Interviewer: A lone tryptophan sits on a strand in the binding site of our target, the TniQ protein from Bacillales. Its sequence is: MANIFEIRKKLEAFIELLASNRVDRFYPSALAKHLGISSSEAFNYLLERTGTGDQLILKWELRCPHCYRTINITNEIELDEEFQCNCGEEFDLRSSDFFPAFQINPSYKEFLKDEIKKKSNLSLRTLQMI

The starting design is an 83-residue minibinder: QTLAETMRRAFRNSSPATILVMMQFAAMQFPSPEAREAISRLQRAYDSIVADGDDDNGEEGRERKRRRMAAAALRVAEELDRQ

How do they meet?

Designer: The binder's second helix lays T18, V21, M22 and F25 against that tryptophan, target W60, while its first helix meets target L47 and E48. All structures here are computed, and every verdict on binding comes from those models rather than from measurement.

Interviewer: Each mutant is compared with the incumbent, the best design so far. Is N13Y+M22L a predicted upgrade?

Designer: No, more of a sidegrade. Binder position 13, in a loop, only grazes target E76 either way. Leucine at 22 keeps methionine's hydrophobic partners, target F43, L47 and W60. The starting design stays.

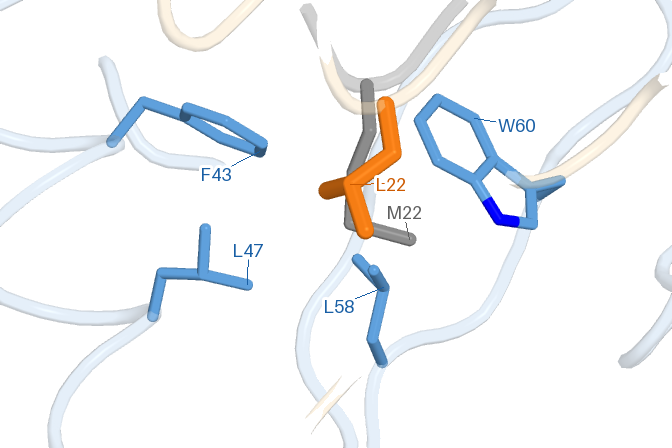
M22L beside target F43, L47, L58 and W60, with the old side chain gray, the new one orange and target residues blue. In every panel, a dashed line is a polar contact in that particular model; the text follows the consensus of the predictions, so the two can differ.

Interviewer: Is N13H+M28N expected to bind worse?

Designer: No, about equally. Both positions are peripheral: before and after, 13 brushes target E76 and 28 brushes target S40.

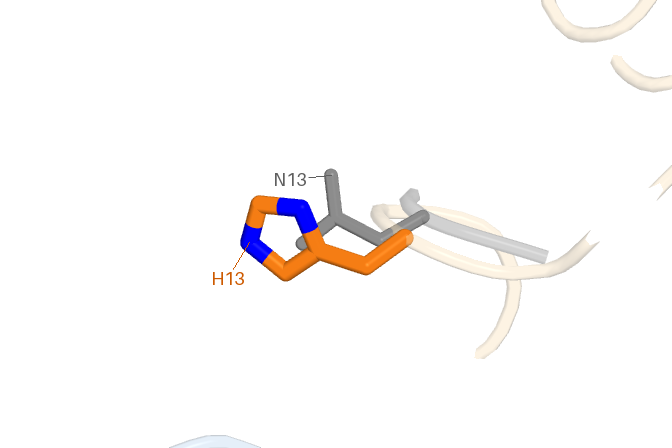
N13H, with no target residue near enough to draw.

Interviewer: Should M22W+A26I be avoided?

Designer: Yes, predicted binding drops sharply. Tryptophan at 22 keeps target W60 but trades F43 and L47 for L58, while isoleucine at 26 still meets F43. The binder's first helix also loses contacts with target L47 and E48. Crowding is plausible, but neither substitution can be blamed individually.

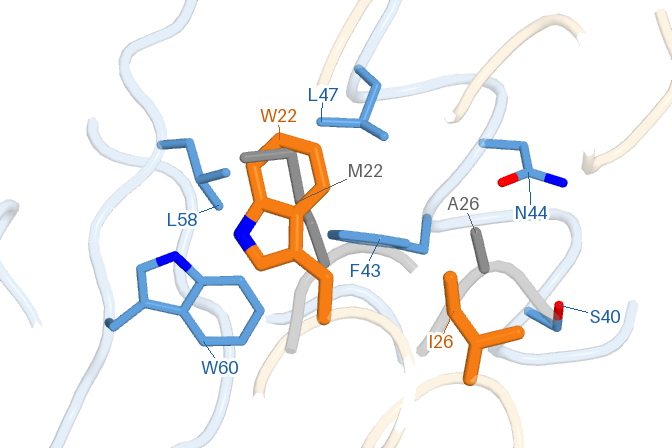
M22W+A26I amid target S40, F43, N44, L47, L58 and W60.

Interviewer: Does A26K alone impair predicted binding?

Designer: Yes, severely. Alanine, on the second helix, rests against target F43. Lysine meets N44 instead, and binder M22 loses F43 too. I infer that a long, charged side chain fits this spot poorly.

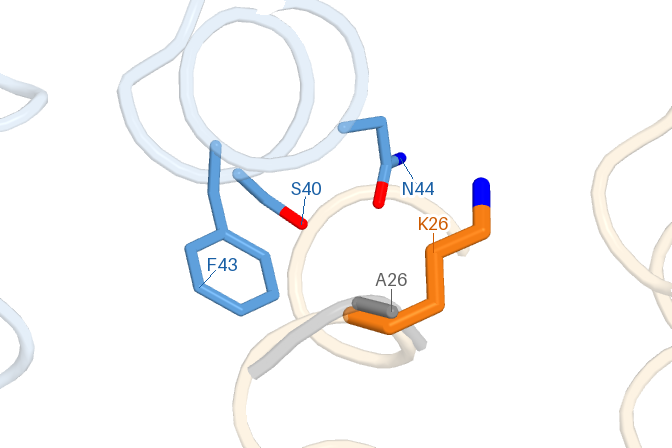
A26K near target S40, F43 and N44.

Interviewer: Is L3A an upgrade in the models?

Designer: No, a sidegrade. This first-helix leucine only skims target N44, and alanine makes no lasting contact, so there seems little to lose.

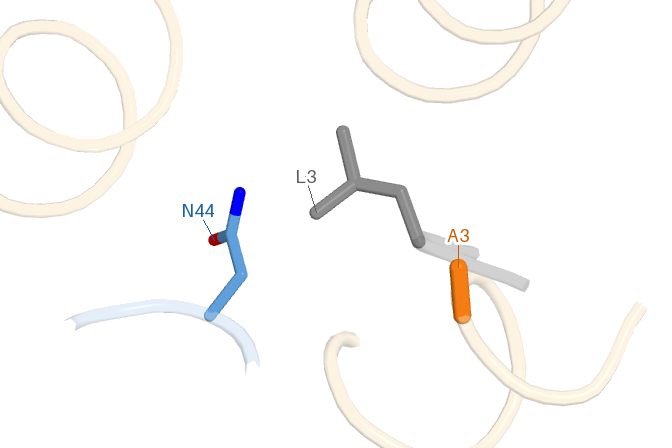
L3A beside target N44.

Interviewer: Is Q1N predicted to bind worse?

Designer: No, about the same. Either amide at the binder's tip lies against target E48. Binder R9 loses its hydrogen bond to the E48 backbone, at no evident cost.

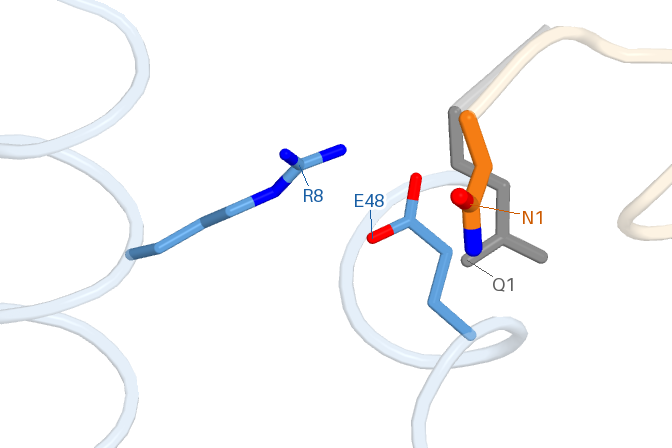
Q1N near target R8 and E48.

Interviewer: Should Y46S be avoided?

Designer: Not necessarily; the prediction is neutral. Tyrosine on the third helix touches target L79, and serine gives that up. The contact appears dispensable.

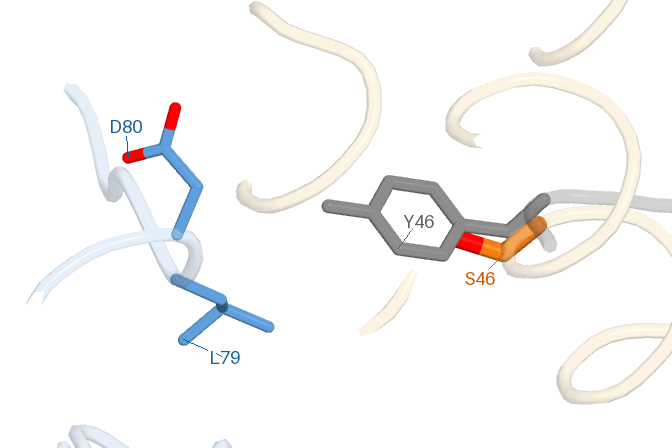
Y46S near target L79 and D80.

Interviewer: Does R9K+Q29E impair modelled binding?

Designer: No, it is left intact. Lysine keeps arginine's salt bridge to target D54 and hydrogen bond to the T50 backbone, losing the one to E48. Glutamate at loop position 29 retains target S40 and adds a hydrogen bond to N44, but approaches the like-charged E41. These effects may offset each other.

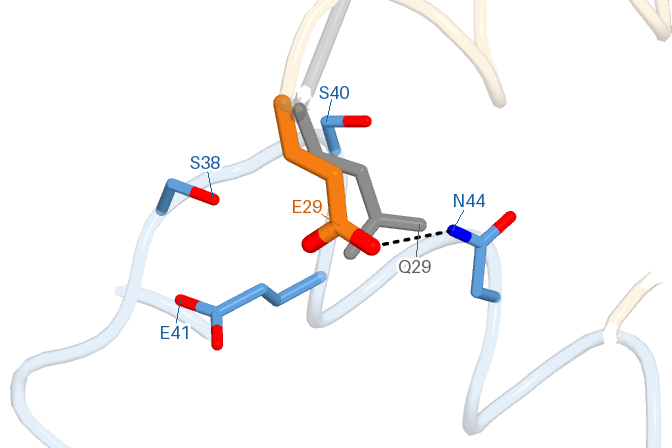
Q29E among target S38, S40, E41 and N44.

Interviewer: Is R9Y a predicted upgrade?

Designer: No, another sidegrade. Tyrosine gives up the salt bridge and both of arginine's hydrogen bonds, instead leaning on target G51 and bonding to the T52 backbone. Positive charge seems optional here.

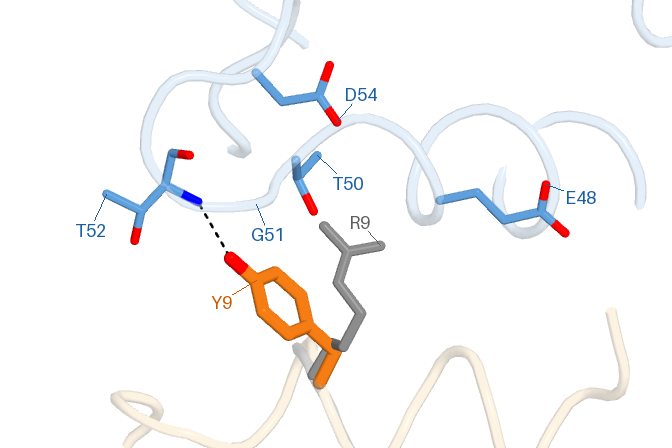
R9Y near target E48, T50, G51, T52 and D54.

Interviewer: Is A17Y expected to bind worse?

Designer: Yes, far worse. This second-helix alanine nestles against target I77 and L79. Tyrosine keeps both and hydrogen-bonds to the S95 backbone, but binder F25 loses target W60 and binder Y46 loses L79. The ring probably needs more room than the site offers.

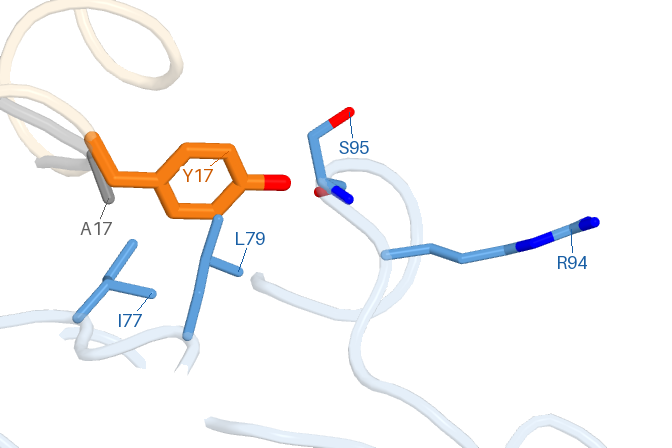
A17Y beside target I77, L79, R94 and S95.

Interviewer: Should A17F be avoided?

Designer: Yes, predicted binding drops, though less steeply. Phenylalanine adds target S95 and F98 to alanine's partners, yet binder M22 loses F43 and L47, and binder S15 loses its hydrogen bond to I77. Both rings fare badly, which points to bulk.

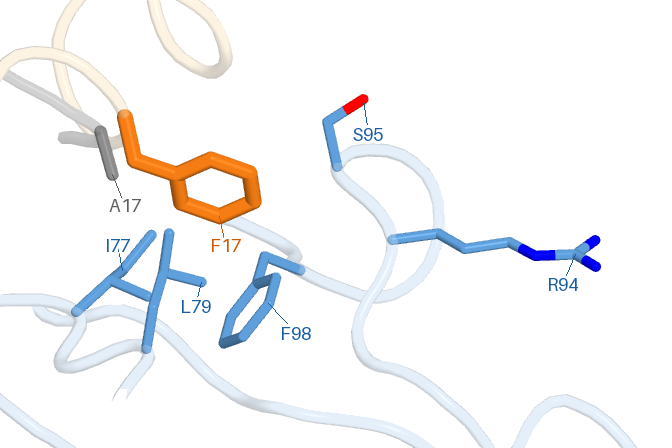
A17F beside target I77, L79, R94, S95 and F98.

Interviewer: Does A26S impair predicted binding?

Designer: No, it improves it, and this mutant becomes the incumbent. Position 26 exchanges its F43 contact for hydrogen bonds to target N44 and, through its own backbone, S40. Binder F25 shifts from W60 toward S39 and S40. Unlike lysine, serine apparently offers a polar group while staying small enough to fit.

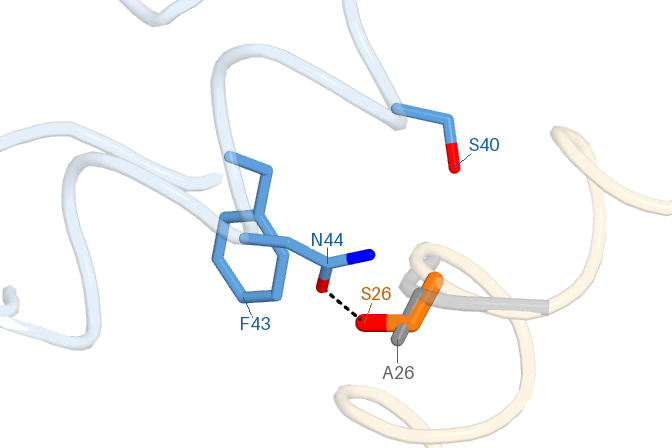
A26S near target S40, F43 and N44.

Interviewer: With S26 in place, is Q1H+R9D a modelled upgrade?

Designer: No, a sidegrade. Histidine lies against target E48 as glutamine does. Aspartate forfeits arginine's hydrogen bonds to the target's E48 and T50 backbone and finds no stable partner, so even charge reversal seems tolerated.

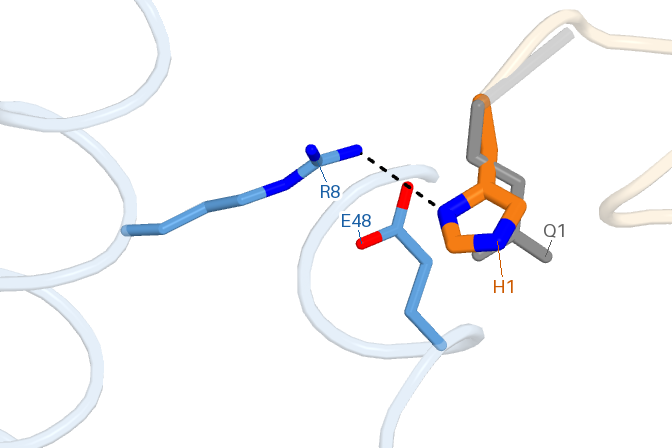
Q1H near target R8 and E48.

Interviewer: Is R75D predicted to bind worse?

Designer: No, about equally. The position is on the fourth helix, and neither side chain engages the target consistently.

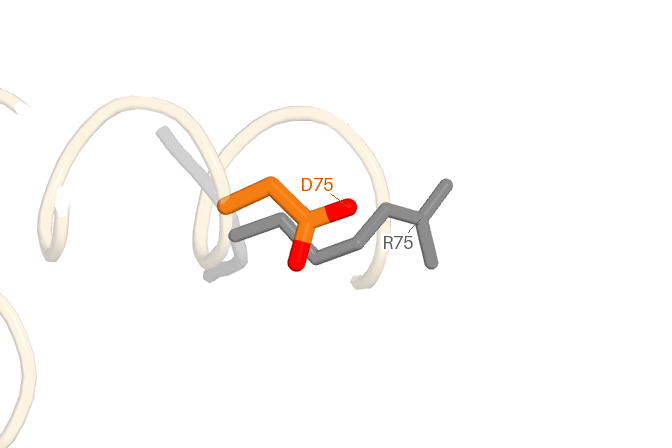
R75D, with no target residue within drawing range.

Interviewer: Should R9K on its own be avoided?

Designer: Not necessarily; it comes out neutral in the models. Lysine keeps the hydrogen bond to target T50, drops the one to E48, and forms a salt bridge to D54 that this incumbent lacks. That brings no clear gain.

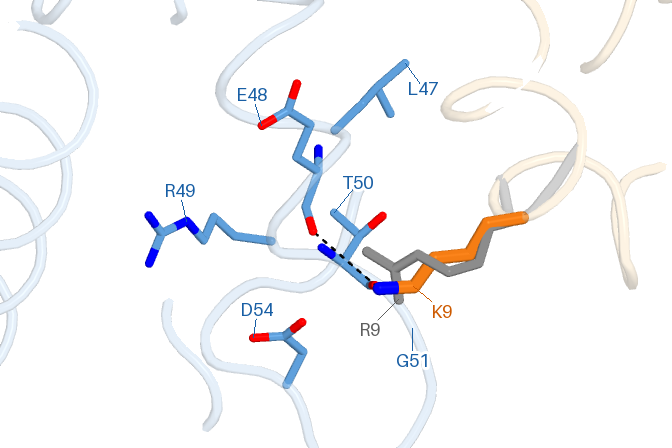
R9K near target L47, E48, R49, T50, G51 and D54.

Interviewer: Does M22F impair predicted binding?

Designer: Yes, it does. Methionine here touches target F43, L58 and W60. Phenylalanine swaps L58 for L47, while binder T6 and M7 both lose L47. A rigid ring may displace the first helix where a flexible chain leaves it room.

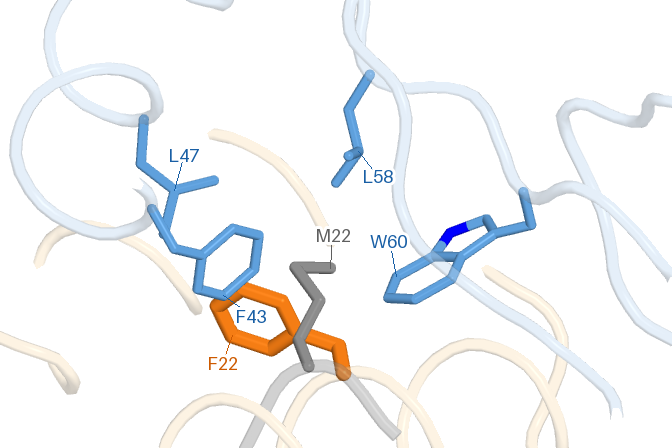
M22F among target F43, L47, L58 and W60.

Interviewer: Is M7H+F25W a predicted upgrade?

Designer: Yes, an upgrade, and the new incumbent. Histidine keeps methionine's contact with target L47. Tryptophan at 25 retains target S39, F43, P100 and the backbone hydrogen bond to S40, and also reaches W60, which binder M22 releases. Binder L3 gains target N44, and binder A10 gains L47. The larger ring may fill this aromatic patch better, but the credit belongs to the pair.

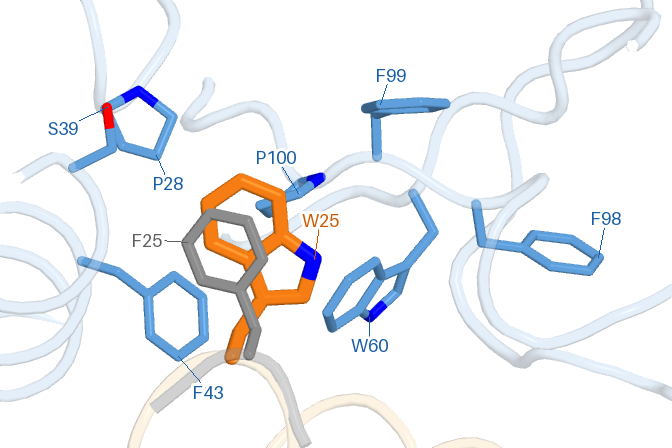
F25W among target P28, S39, F43, W60, F98, F99 and P100.

Interviewer: On that background, is A10L expected to bind worse?

Designer: No, about equally. Leucine on the first helix keeps alanine's contact with target L47 and adds T50. Other contacts come and go, including binder T18's with W60, with no net benefit.

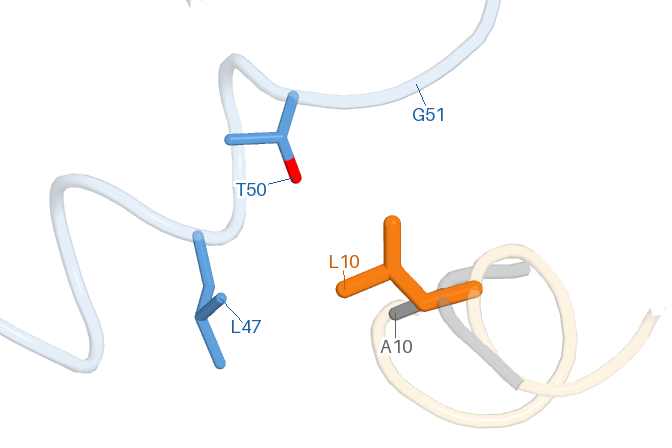
A10L near target L47, T50 and G51.

Interviewer: Should M28E be avoided?

Designer: Not necessarily; the predicted effect is neutral. Glutamate only grazes target S40, like methionine. Binder W25 picks up target P28, but the incumbent stands.

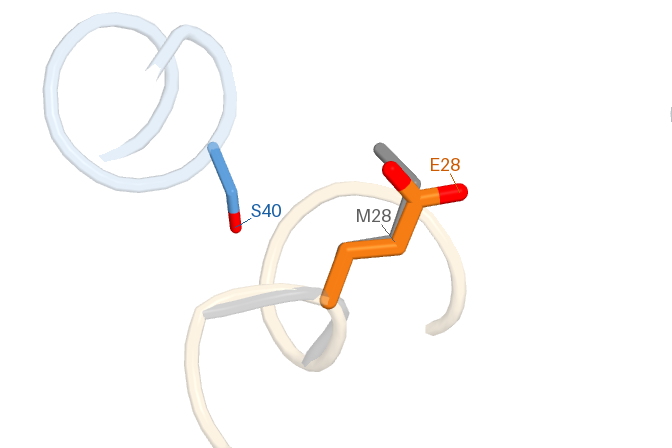
M28E beside target S40.

Interviewer: Which design comes out best overall?

Designer: The one carrying M7H+F25W+A26S. It has a confidently modelled interface and is predicted to bind better than the start: QTLAETHRRAFRNSSPATILVMMQWSAMQFPSPEAREAISRLQRAYDSIVADGDDDNGEEGRERKRRRMAAAALRVAEELDRQ

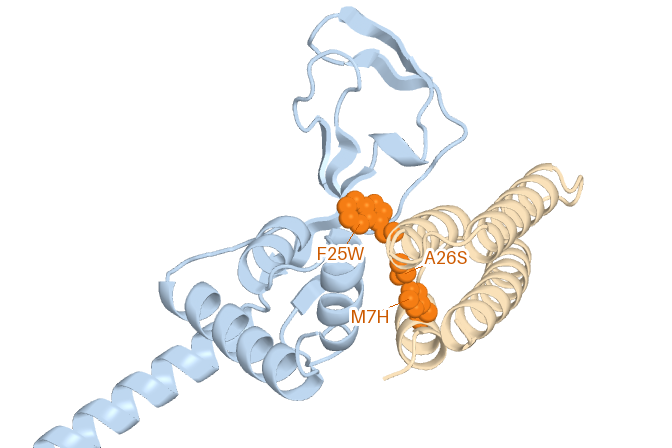
The final complex, target pale blue and binder pale orange, with the M7H, F25W and A26S side chains as orange spheres.

Interviewer: What does this target want from a binder?

Designer: The predictions favor a closely fitted second helix. Binder position 17 does best small, against target I77 and L79. Position 22 suits a nonaromatic hydrophobic chain beside F43 and L47: methionine, or leucine in the one pairing tried. Position 26 favors a small polar side chain that can hydrogen-bond to N44. A large aromatic at 25 spans F43, W60 and P100, though tryptophan's benefit appears only alongside H7, which meets L47.

Binder T18 and V21 also cover target W60, and Q24 bonds to S95, but these remain untested. Positions 1, 3, 9, 10, 13, 28, 29, 46 and 75 tolerate the substitutions tried. The models argue against aromatic rings at 17, phenylalanine at 22, lysine at 26 and the combination M22W+A26I.